The target is a DUF4440 domain-containing protein from a Verrucomicrobiota bacterium: MPSVAAIAIVLRAKYNRAMLKAISFLLALTAAAFAQDSAKDAAQVWNLEKAYWEYVKTNDLEKYRALWYEDFLGWPYVSSAPIRKDHITDWITANTSKGVKLQSYSIEQLAIRVTGYIAINDYRIKADWATSKTAEVRTDALRITHTWIRTHGTWQILGGMSAPVNADGK

Our starting binder is a nanobody: QVKLEESGGGLVQAGGSLRLSCAASGSISSIIYIGWFRQAPGKEREFVADINATVGSTYYADSVKGRFTIYRDNYKNTVYLQMNSLKPEDTAVYYCNADAFFSDGPYWGQGTQVTVSS

The predicted pose of the binder on its target:
């Protein structure tokens, strides 16, 4: 008959091996779930950048403003100083007041990082402006970084900065 | 507050040239676009050309593309409109215009008359 010590050693080894397999399996399941949630959040932020530019194109300033966090602070390249939410439409109305409207745009997604309730994304935009769809376009090429915050299930722009892209791609 | 003062208008024969000037002063760092509109008698004011104050890119109305050139001197805060191959249809009062951040609307100069005779 095996000793109590021999039985205890076998049981401890058995439980340690089984516990390690269970811990590894649970860690793999939680890692996969977290990766799925981050990917979903990243996709949602990119969809909101598309919505942003659609609202500029359709001149839907109410929906445009709704993308912006109430305590937003950022620095668009056309401004000599940082701005808050009360001036986020000034660059749009500077075009539409003279009949110049966004005709088309293309987004080049470069990077995104999601950390809890915060997302930071970087992209290039080419935006074609004109007085009509048959007029010669003015193309604006920019680098944009946005910081997004998620509150109550909704992502909004907390901060950001833009810079022009010059002829050599910088 | 931005102040805009135009000069350089006058009478010229069709096919001739003129250069308009617009001197900007005051809170000029707030300017987004600076440029020109024109208004012929009995017609609405129409866009002619502008410059992006940050990057210097230009944009023209189709009716003046290839004949007019807008450019600036950053140190003098002056914007120029070189008008070549002038036509009687270019006869109008030309207004300097600026759009700015942090303002209730665009800024306008007093206007300068351009008259192109046949």
């Amino acid at each position: 008959m095996p000793s109590v010590a021999a039985i205890a050693i076998v049981l401890r080894a058995k439980y340690n091996r089984a516990m390690l397999k269970a811990i590894s399996f649970l860690l793999a399941l939680t890692a996969a779930a977290f990766a799925q949630d981050s990917a979903k959040d990243a996709a949602q932020v990119w969809n909101l950048e598309k919505a942003y530019w659609e609202y500029v194109k359709t001149n839907d300033l109410e929906k445009y403003r709704a993308l912006w966090y109430e305590d937003f602070l950022g620095w668009p390249y056309v401004s000599s100083a940082p701005i808050r939410k009360d001036h986020i439409t000034d660059w749009i109305t500077a075009n539409t007041s003279k009949g110049v409207k966004l005709q088309s745009y293309s987004i080049e997604q470069l990077a995104i990082r999601v950390t809890g309730y915060i997302a930071i994304n970087d992209y290039r935009i080419k935006a074609d402006w004109a007085t009509s769809k048959t007029a010669e376009v003015r193309t604006d090429a920019l680098r944009i970084t946005h910081t997004w915050i998620r509150t109550h299930g909704t992502w909004q722009i907390l901060g950001g900065m833009s810079a022009p892209v010059n002829a050599d791609g910088k | 507050q931005v102040k805009l003062e135009e000069s350089g208008g006058g009478l010229v024969q069709a096919g001739g040239s003129l250069r308009l000037s617009c001197a900007a002063s005051g809170s000029i760092s707030s300017i987004i676009y600076i440029g020109w509109f024109r208004q012929a008698p009995g017609k609405e004011r129409e866009f002619v050309a502008d410059i992006n104050a940050t990057v210097g890119s230009t944009y023209y109305a189709d009716s003046v593309k290839g004949r007019f050139t807008i450019y600036r001197d950053n140190y003098k805060n002056t914007v120029y409109l070189q008008m070549n191959s002038l036509k009687p249809e270019d006869t109008a009062v030309y207004y300097c215009n600026a759009d700015a951040f942090f303002s209730d609307g665009p800024y306008w100069g007093q206007g300068t008359q351009v008259t192109v005779s046949s």

The site includes a target loop around Y77 to I83, a helical stretch from D90 to K98, and a patch around T131 to R138. The nanobody's CDR3 meets the loop and helix, CDR1 reaches across to R138, and CDR2 and the framework extend the contact surface. Numbering is sequential along each chain, and every mutation is in the binder. All structures and outcomes here are computed, so real binding may differ.

## Candidate 1

We check S29→E with F101→I in silico, and it looks like a large downgrade. In the starting design, our current lead, CDR1's S29 makes a backbone hydrogen bond to the target's S80, and CDR3's F101 rests against the target's V78, S79, I83 and D90. Isoleucine may cover that surface less well, but the variant has no reliable pose to inspect.

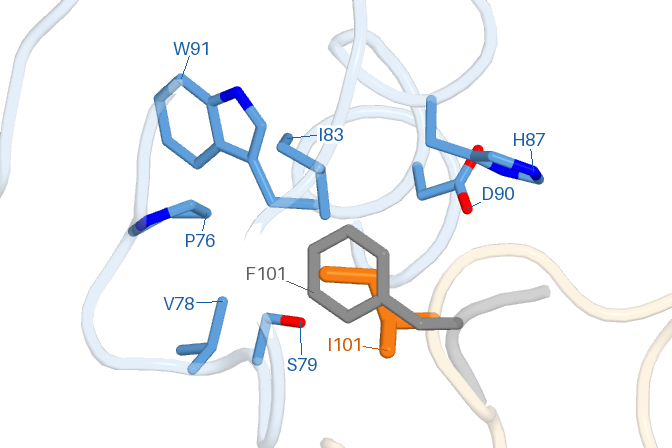
F101→I overlaid on the earlier pose near target V78, I83 and D90, with the old side chain gray, the new one orange and target residues blue. Throughout, dashed lines are the polar contacts of just the one model drawn; a bond that most other predictions lack is treated as absent in the text.

## Candidate 2

After F101→W and F102→P, the binder is predicted to hold on far more loosely than the current lead, and its placement becomes uncertain. F102 normally touches the target's I83 and H87 and hydrogen-bonds through its backbone to D90. Proline has no backbone NH and tryptophan needs extra room, so either could upset CDR3.

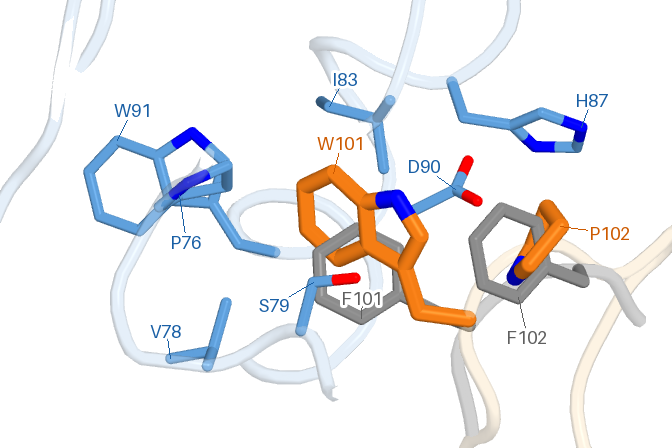
F101→W and F102→P near target I83, H87 and D90.

## Candidate 3

Predicted binding after I32→L and T54→R is much weaker. I32, in CDR1, contacts the target's V78 and A94, while T54, in CDR2, leans on the target's Y77. One mutation shifts a branch point and the other adds a long, charged chain. Without a trustworthy pose, we cannot tell which matters.

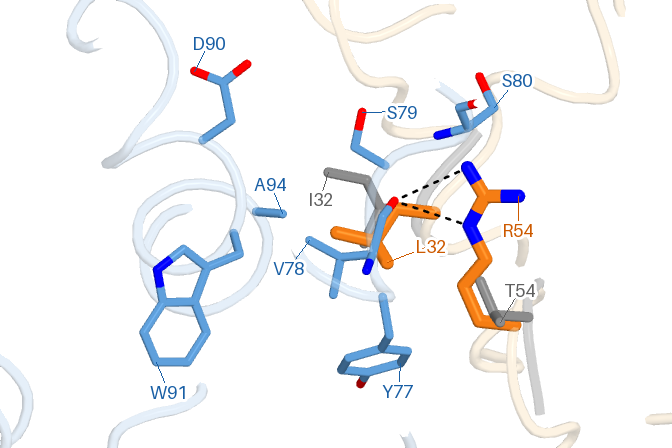
I32→L and T54→R near target Y77, V78 and A94.

## Candidate 4

Following N52→L and F101→Y, the modelled complex shows severely impaired binding and no dependable arrangement. Leucine cannot make the hydrogen bond from CDR2's N52 to the target's Y77, and tyrosine brings a hydroxyl toward a partly hydrophobic surface. Both are plausible costs.

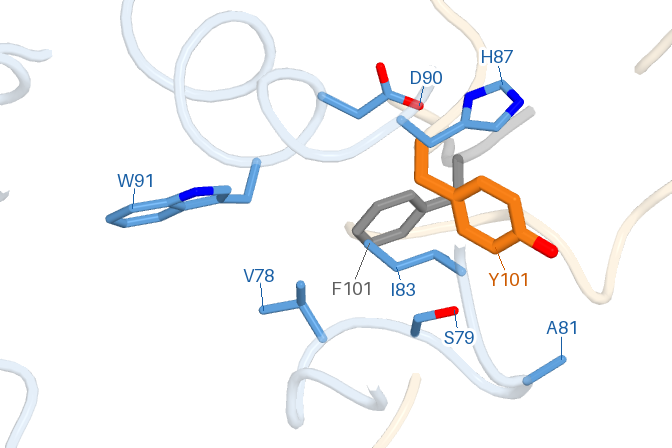
F101→Y near target V78, I83 and H87.

## Candidate 5

The thing to know about T54→W here is that it greatly weakens the predicted interaction. A large ring replaces the small threonine beside the target's Y77. This time one mutation is responsible, though the pose is too uncertain to show why.

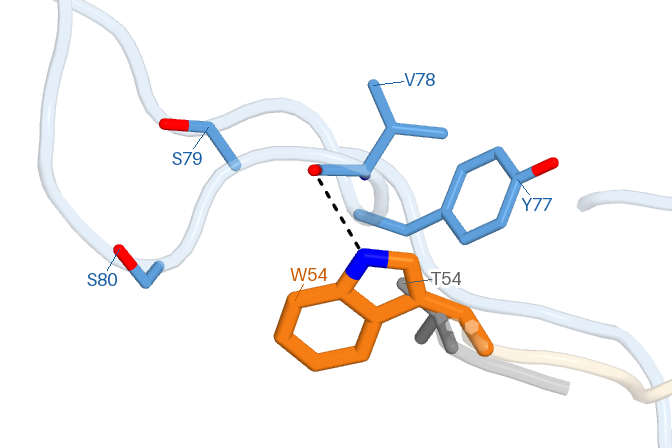
T54→W beside target Y77 through S80.

## Candidate 6

Checked in silico, S29→Y with D99→N looks like a large upgrade. Y29 keeps the backbone hydrogen bond to the target's S80. In CDR3, position 99 stays against the target's A94 but trades a salt bridge with K98 for a hydrogen bond to S97. The binder's Y33 now touches the target's K98, while the binder's D50 loses its salt bridge to R138.

D50 still pairs with that lysine, so perhaps a neutral amide suits position 99 better than another acid. We cannot divide the credit, and both mutations go into the new lead.

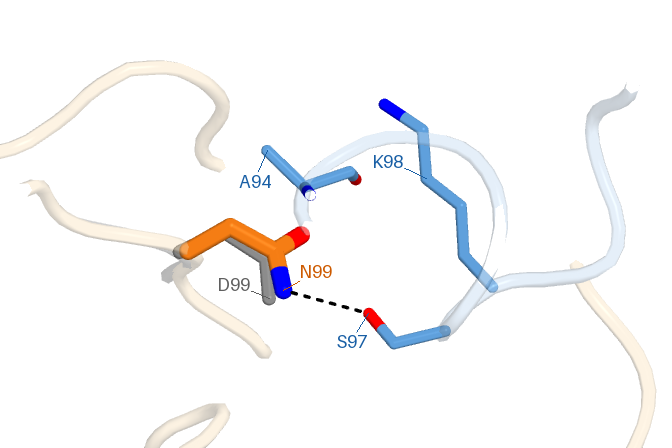
D99→N beside target A94, S97 and K98.

## Candidate 7

After D50→W and F102→K, the binder is expected to grip far more loosely than the current lead. Tryptophan removes the remaining salt bridge to the target's K98, and lysine puts a charge where a ring met the target's I83 and H87. Either might explain why no convincing pose emerges.

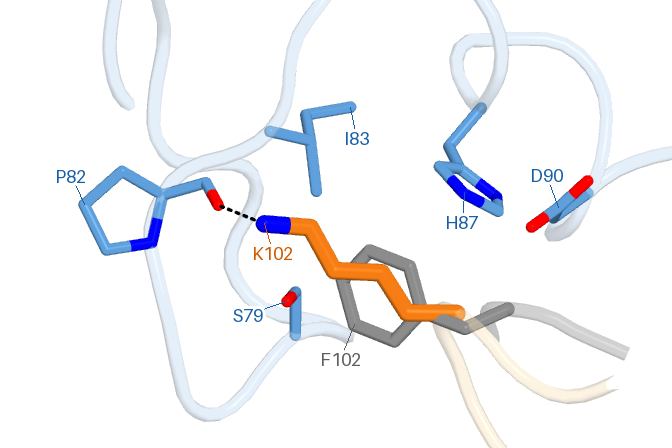
F102→K near target I83, H87 and D90.

## Candidate 8

Computed binding after I31→M and F101→S is far weaker, with no reliable placement. CDR1's I31 only grazes the target's V78, whereas F101 covers a broad patch. Shrinking that ring to serine is the likelier cause, although the pair doesn't prove it.

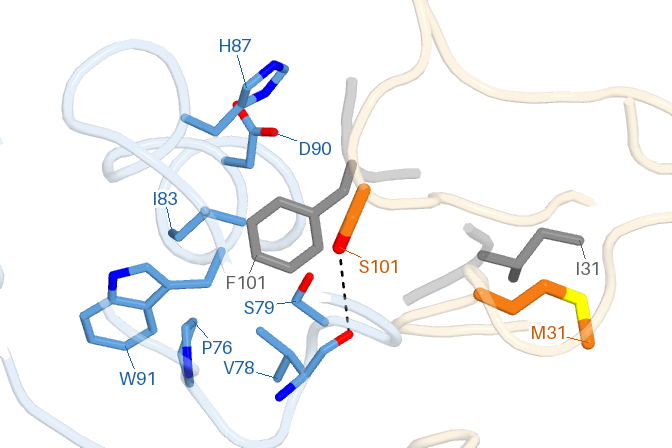
F101→S and I31→M near target V78, I83 and D90.

## Candidate 9

Following Y33→L, the complex shows sharply impaired binding in the prediction, and the pose becomes uncertain. CDR1's Y33 lies against the target's A94, N95, K98 and R138, hydrogen-bonding to N95 and R138. Leucine offers neither a flat ring nor a hydroxyl, and this position probably uses both.

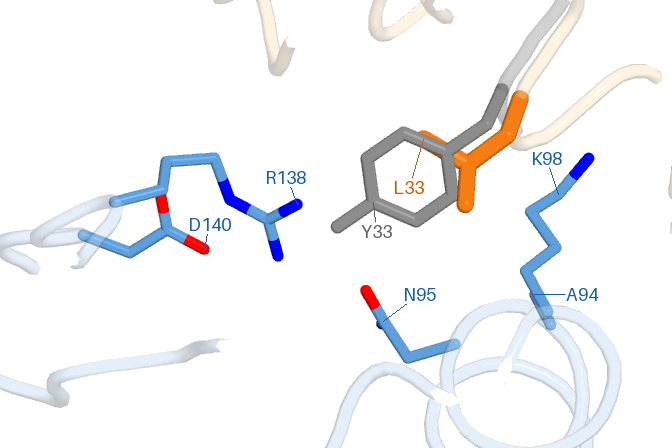
Y33→L among target A94, N95, K98 and R138.

## Candidate 10

The thing to know about S30→T with T54→W is that it strengthens the predicted interaction. Where T54 touched only the target's Y77, W54 spreads along Y77 through S80 and hydrogen-bonds to the V78 backbone. The binder's F101 gains contact with the target's H87, although Y29 loses its bond to S80. Position 30 goes from brushing that serine to having no steady contact.

Remember that this tryptophan fared badly alone. Its value apparently depends on T30, the earlier Y29 and N99, or some combination. This candidate becomes the current lead.

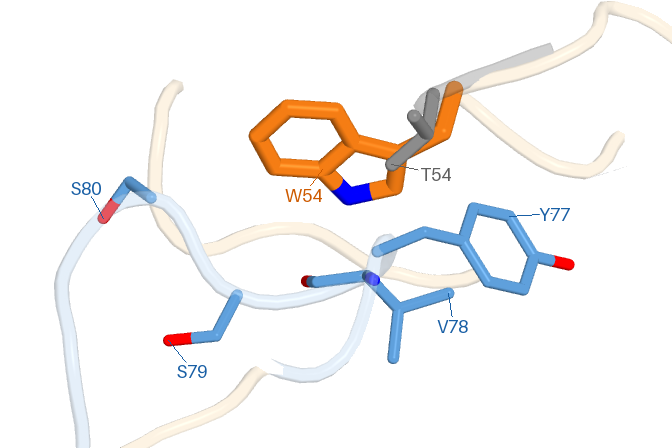
T54→W alongside target Y77, V78, S79 and S80.

## Candidate 11

We check W54→N with F101→Y in silico, and it looks like a major downgrade. N54 hydrogen-bonds to the target's Y77 backbone and still touches V78, but no longer reaches S79 or S80. Y101 loses the target's P76, and the binder's Y33 stops resting against K98 and R138. Y29 regains its bond to the target's S80, which seemingly cannot make up for the lost surface.

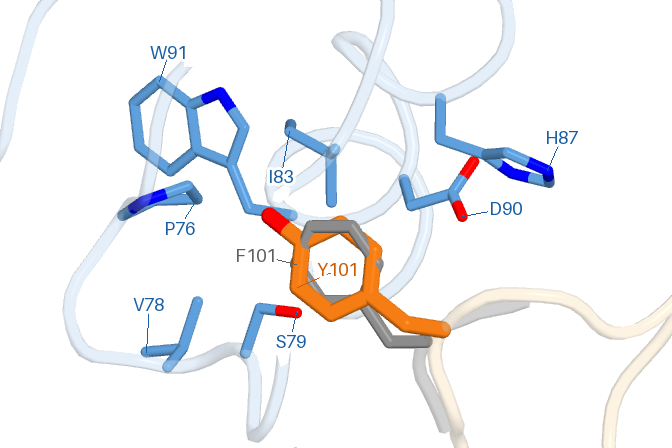
F101→Y near target P76, V78 and I83.

## Candidate 12

After I32→F and N99→D, the modelled hold is far looser than the current lead's, with no credible pose. Phenylalanine may crowd the target's V78 and A94, while aspartate restores a charge where N99 bonded to the target's S97. The effects cannot be separated.

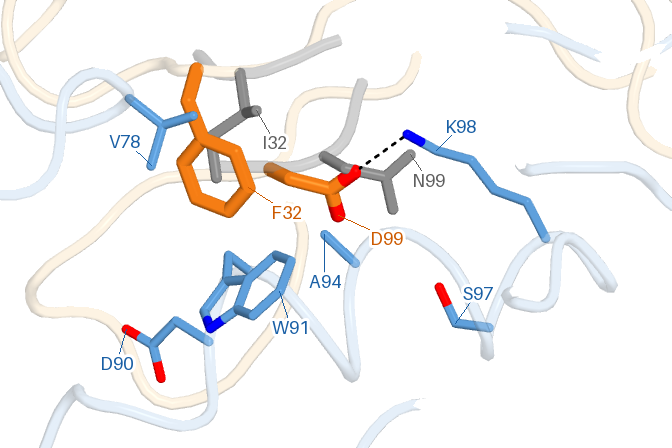
I32→F and N99→D near target V78, A94, S97 and K98.

## Candidate 13

Predicted binding after W54→M and F102→Y is much weaker. M54 touches only the target's V78 and loses the backbone hydrogen bond, while the binder's F101 loses the target's P76. Y102 keeps its old contacts and adds a hydrogen bond to the target's P82 backbone, and Y29 bonds to S80 again. That makes the missing tryptophan the stronger suspect.

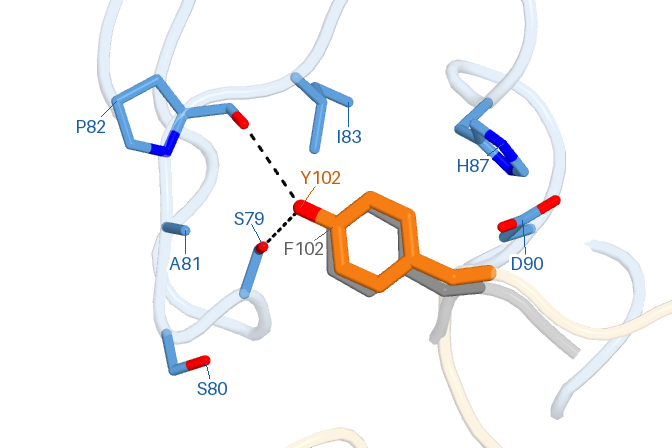
F102→Y near target P82, I83 and H87.

## Candidate 14

Following G56→D, the complex shows improved binding in the prediction. Neither residue makes steady target contact from this CDR2 position, though the binder's N99 now touches the target's K98. Aspartate might restrict a flexible loop, but the contacts don't explain the gain. We carry D56 forward in the current lead.

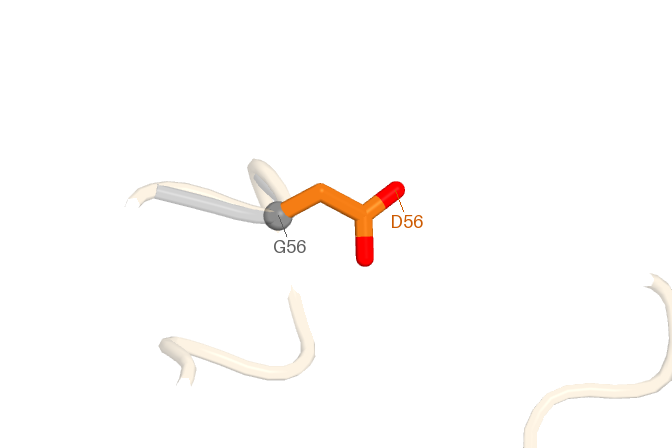
G56→D, with no target residue close enough to draw.

## Candidate 15

The thing to know about Y33→H with F101→Y is that it greatly weakens the computed interaction. H33 touches and hydrogen-bonds to the target's K98 but gives up A94, N95 and R138. Y101 loses the target's W91, which F101 reaches in the current lead. Although the binder's Y59 picks up the target's A130 and V137, other contacts fall away. Histidine may be too short to do tyrosine's job.

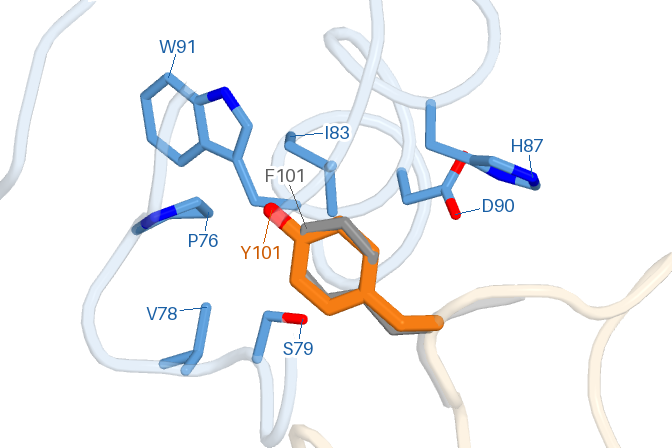
F101→Y near target I83, D90 and W91.

## Candidate 16

Checked in silico, Y29→K with F102→L looks like a large downgrade. K29, like Y29, only skims the target's S80. L102 keeps the target's H87 and the backbone bond to D90 but loses I83, suggesting that a ring spans this patch better. Elsewhere, the binder's D50 nestles against the target's K98, while N99 loses that contact and the binder's F47 loses T131.

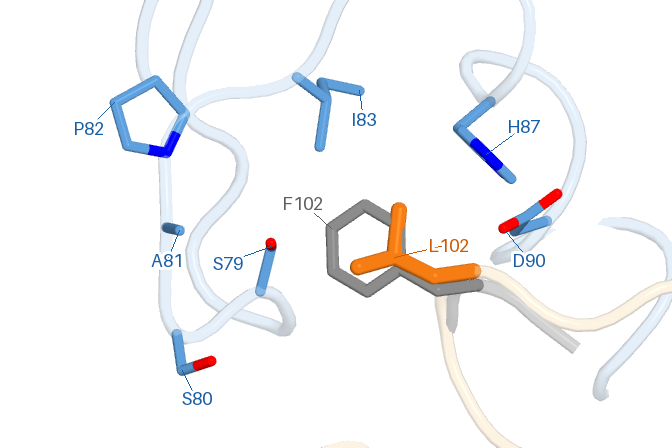
F102→L near target I83, H87 and D90.

## Candidate 17

After N52→M, the binder is predicted to hold on much more loosely than the current lead. Methionine touches the target's Y77 but loses the hydrogen bond, and the binder's neighboring W54 loses its own contact with Y77. Smaller contacts shift both ways elsewhere. The asparagine probably helps seat CDR2 against this loop.

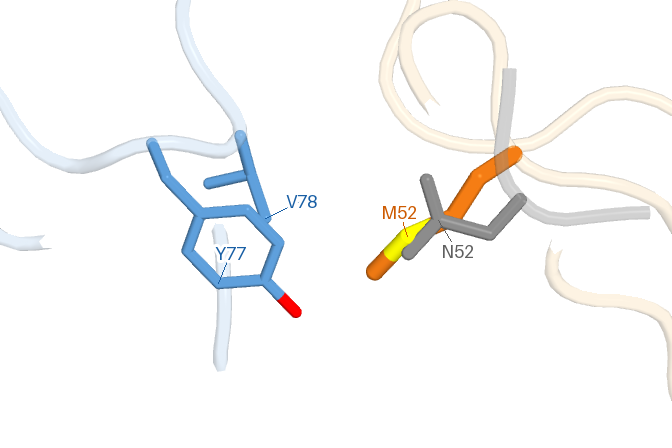
N52→M beside target Y77 and V78.

## Candidate 18

Expected binding after S57→W and N99→D is far weaker. CDR2's S57 has no steady contact, whereas W57 reaches the target's D140, L142 and P164. D99 trades the hydrogen bond to the target's S97 for a salt bridge with K98. Meanwhile, the binder's Y33 and F47 lose the target's K98 and T131, respectively. The additions may come at the expense of the existing fit, though neither mutation is isolated.

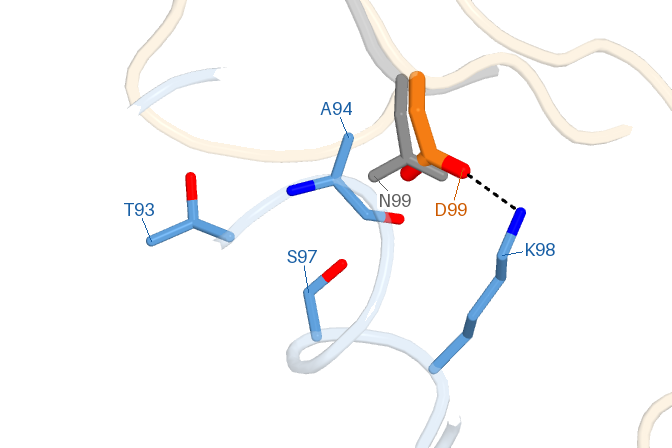
N99→D beside target A94, S97 and K98.

## What this target wants

The best design is candidate 14, carrying S29→Y, S30→T, T54→W, G56→D and D99→N. It has a confidently modelled interface and is predicted to bind far better than the start.

Its sequence is: QVKLEESGGGLVQAGGSLRLSCAASGSIYTIIYIGWFRQAPGKEREFVADINAWVDSTYYADSVKGRFTIYRDNYKNTVYLQMNSLKPEDTAVYYCNANAFFSDGPYWGQGTQVTVSS

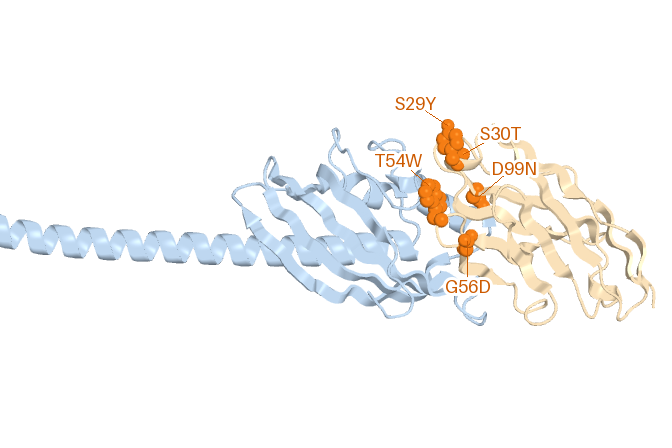
The whole final complex, with the target pale blue, the binder pale orange and side chains that differ from the start as orange spheres.

The predictions favor aromatic cover for the target's loop and helix: F101 across V78, I83 and W91, F102 against I83 and H87, and W54 along Y77 to S80. That tryptophan is favored only alongside Y29, T30 and N99. The phenylalanines were never changed alone, so the case for each is less direct.

They also favor specific polar partners, most clearly the binder's Y33 for the target's N95 and R138, and N52 for the target's Y77. Around the target's K98, the preferred design has an acidic D50, a neutral N99, and the framework rings F37 and F47. The binder's Y59 and K65, never varied, engage the patch around the target's E136, and D56 helps without touching the target.

The predictions argue against purely hydrophobic replacements at binder positions 33 and 52 and, more tentatively, against shrinking the rings at 54, 101 and 102 or returning an acid to 99. They give little reason to chase a new contact if it disturbs the ones already there.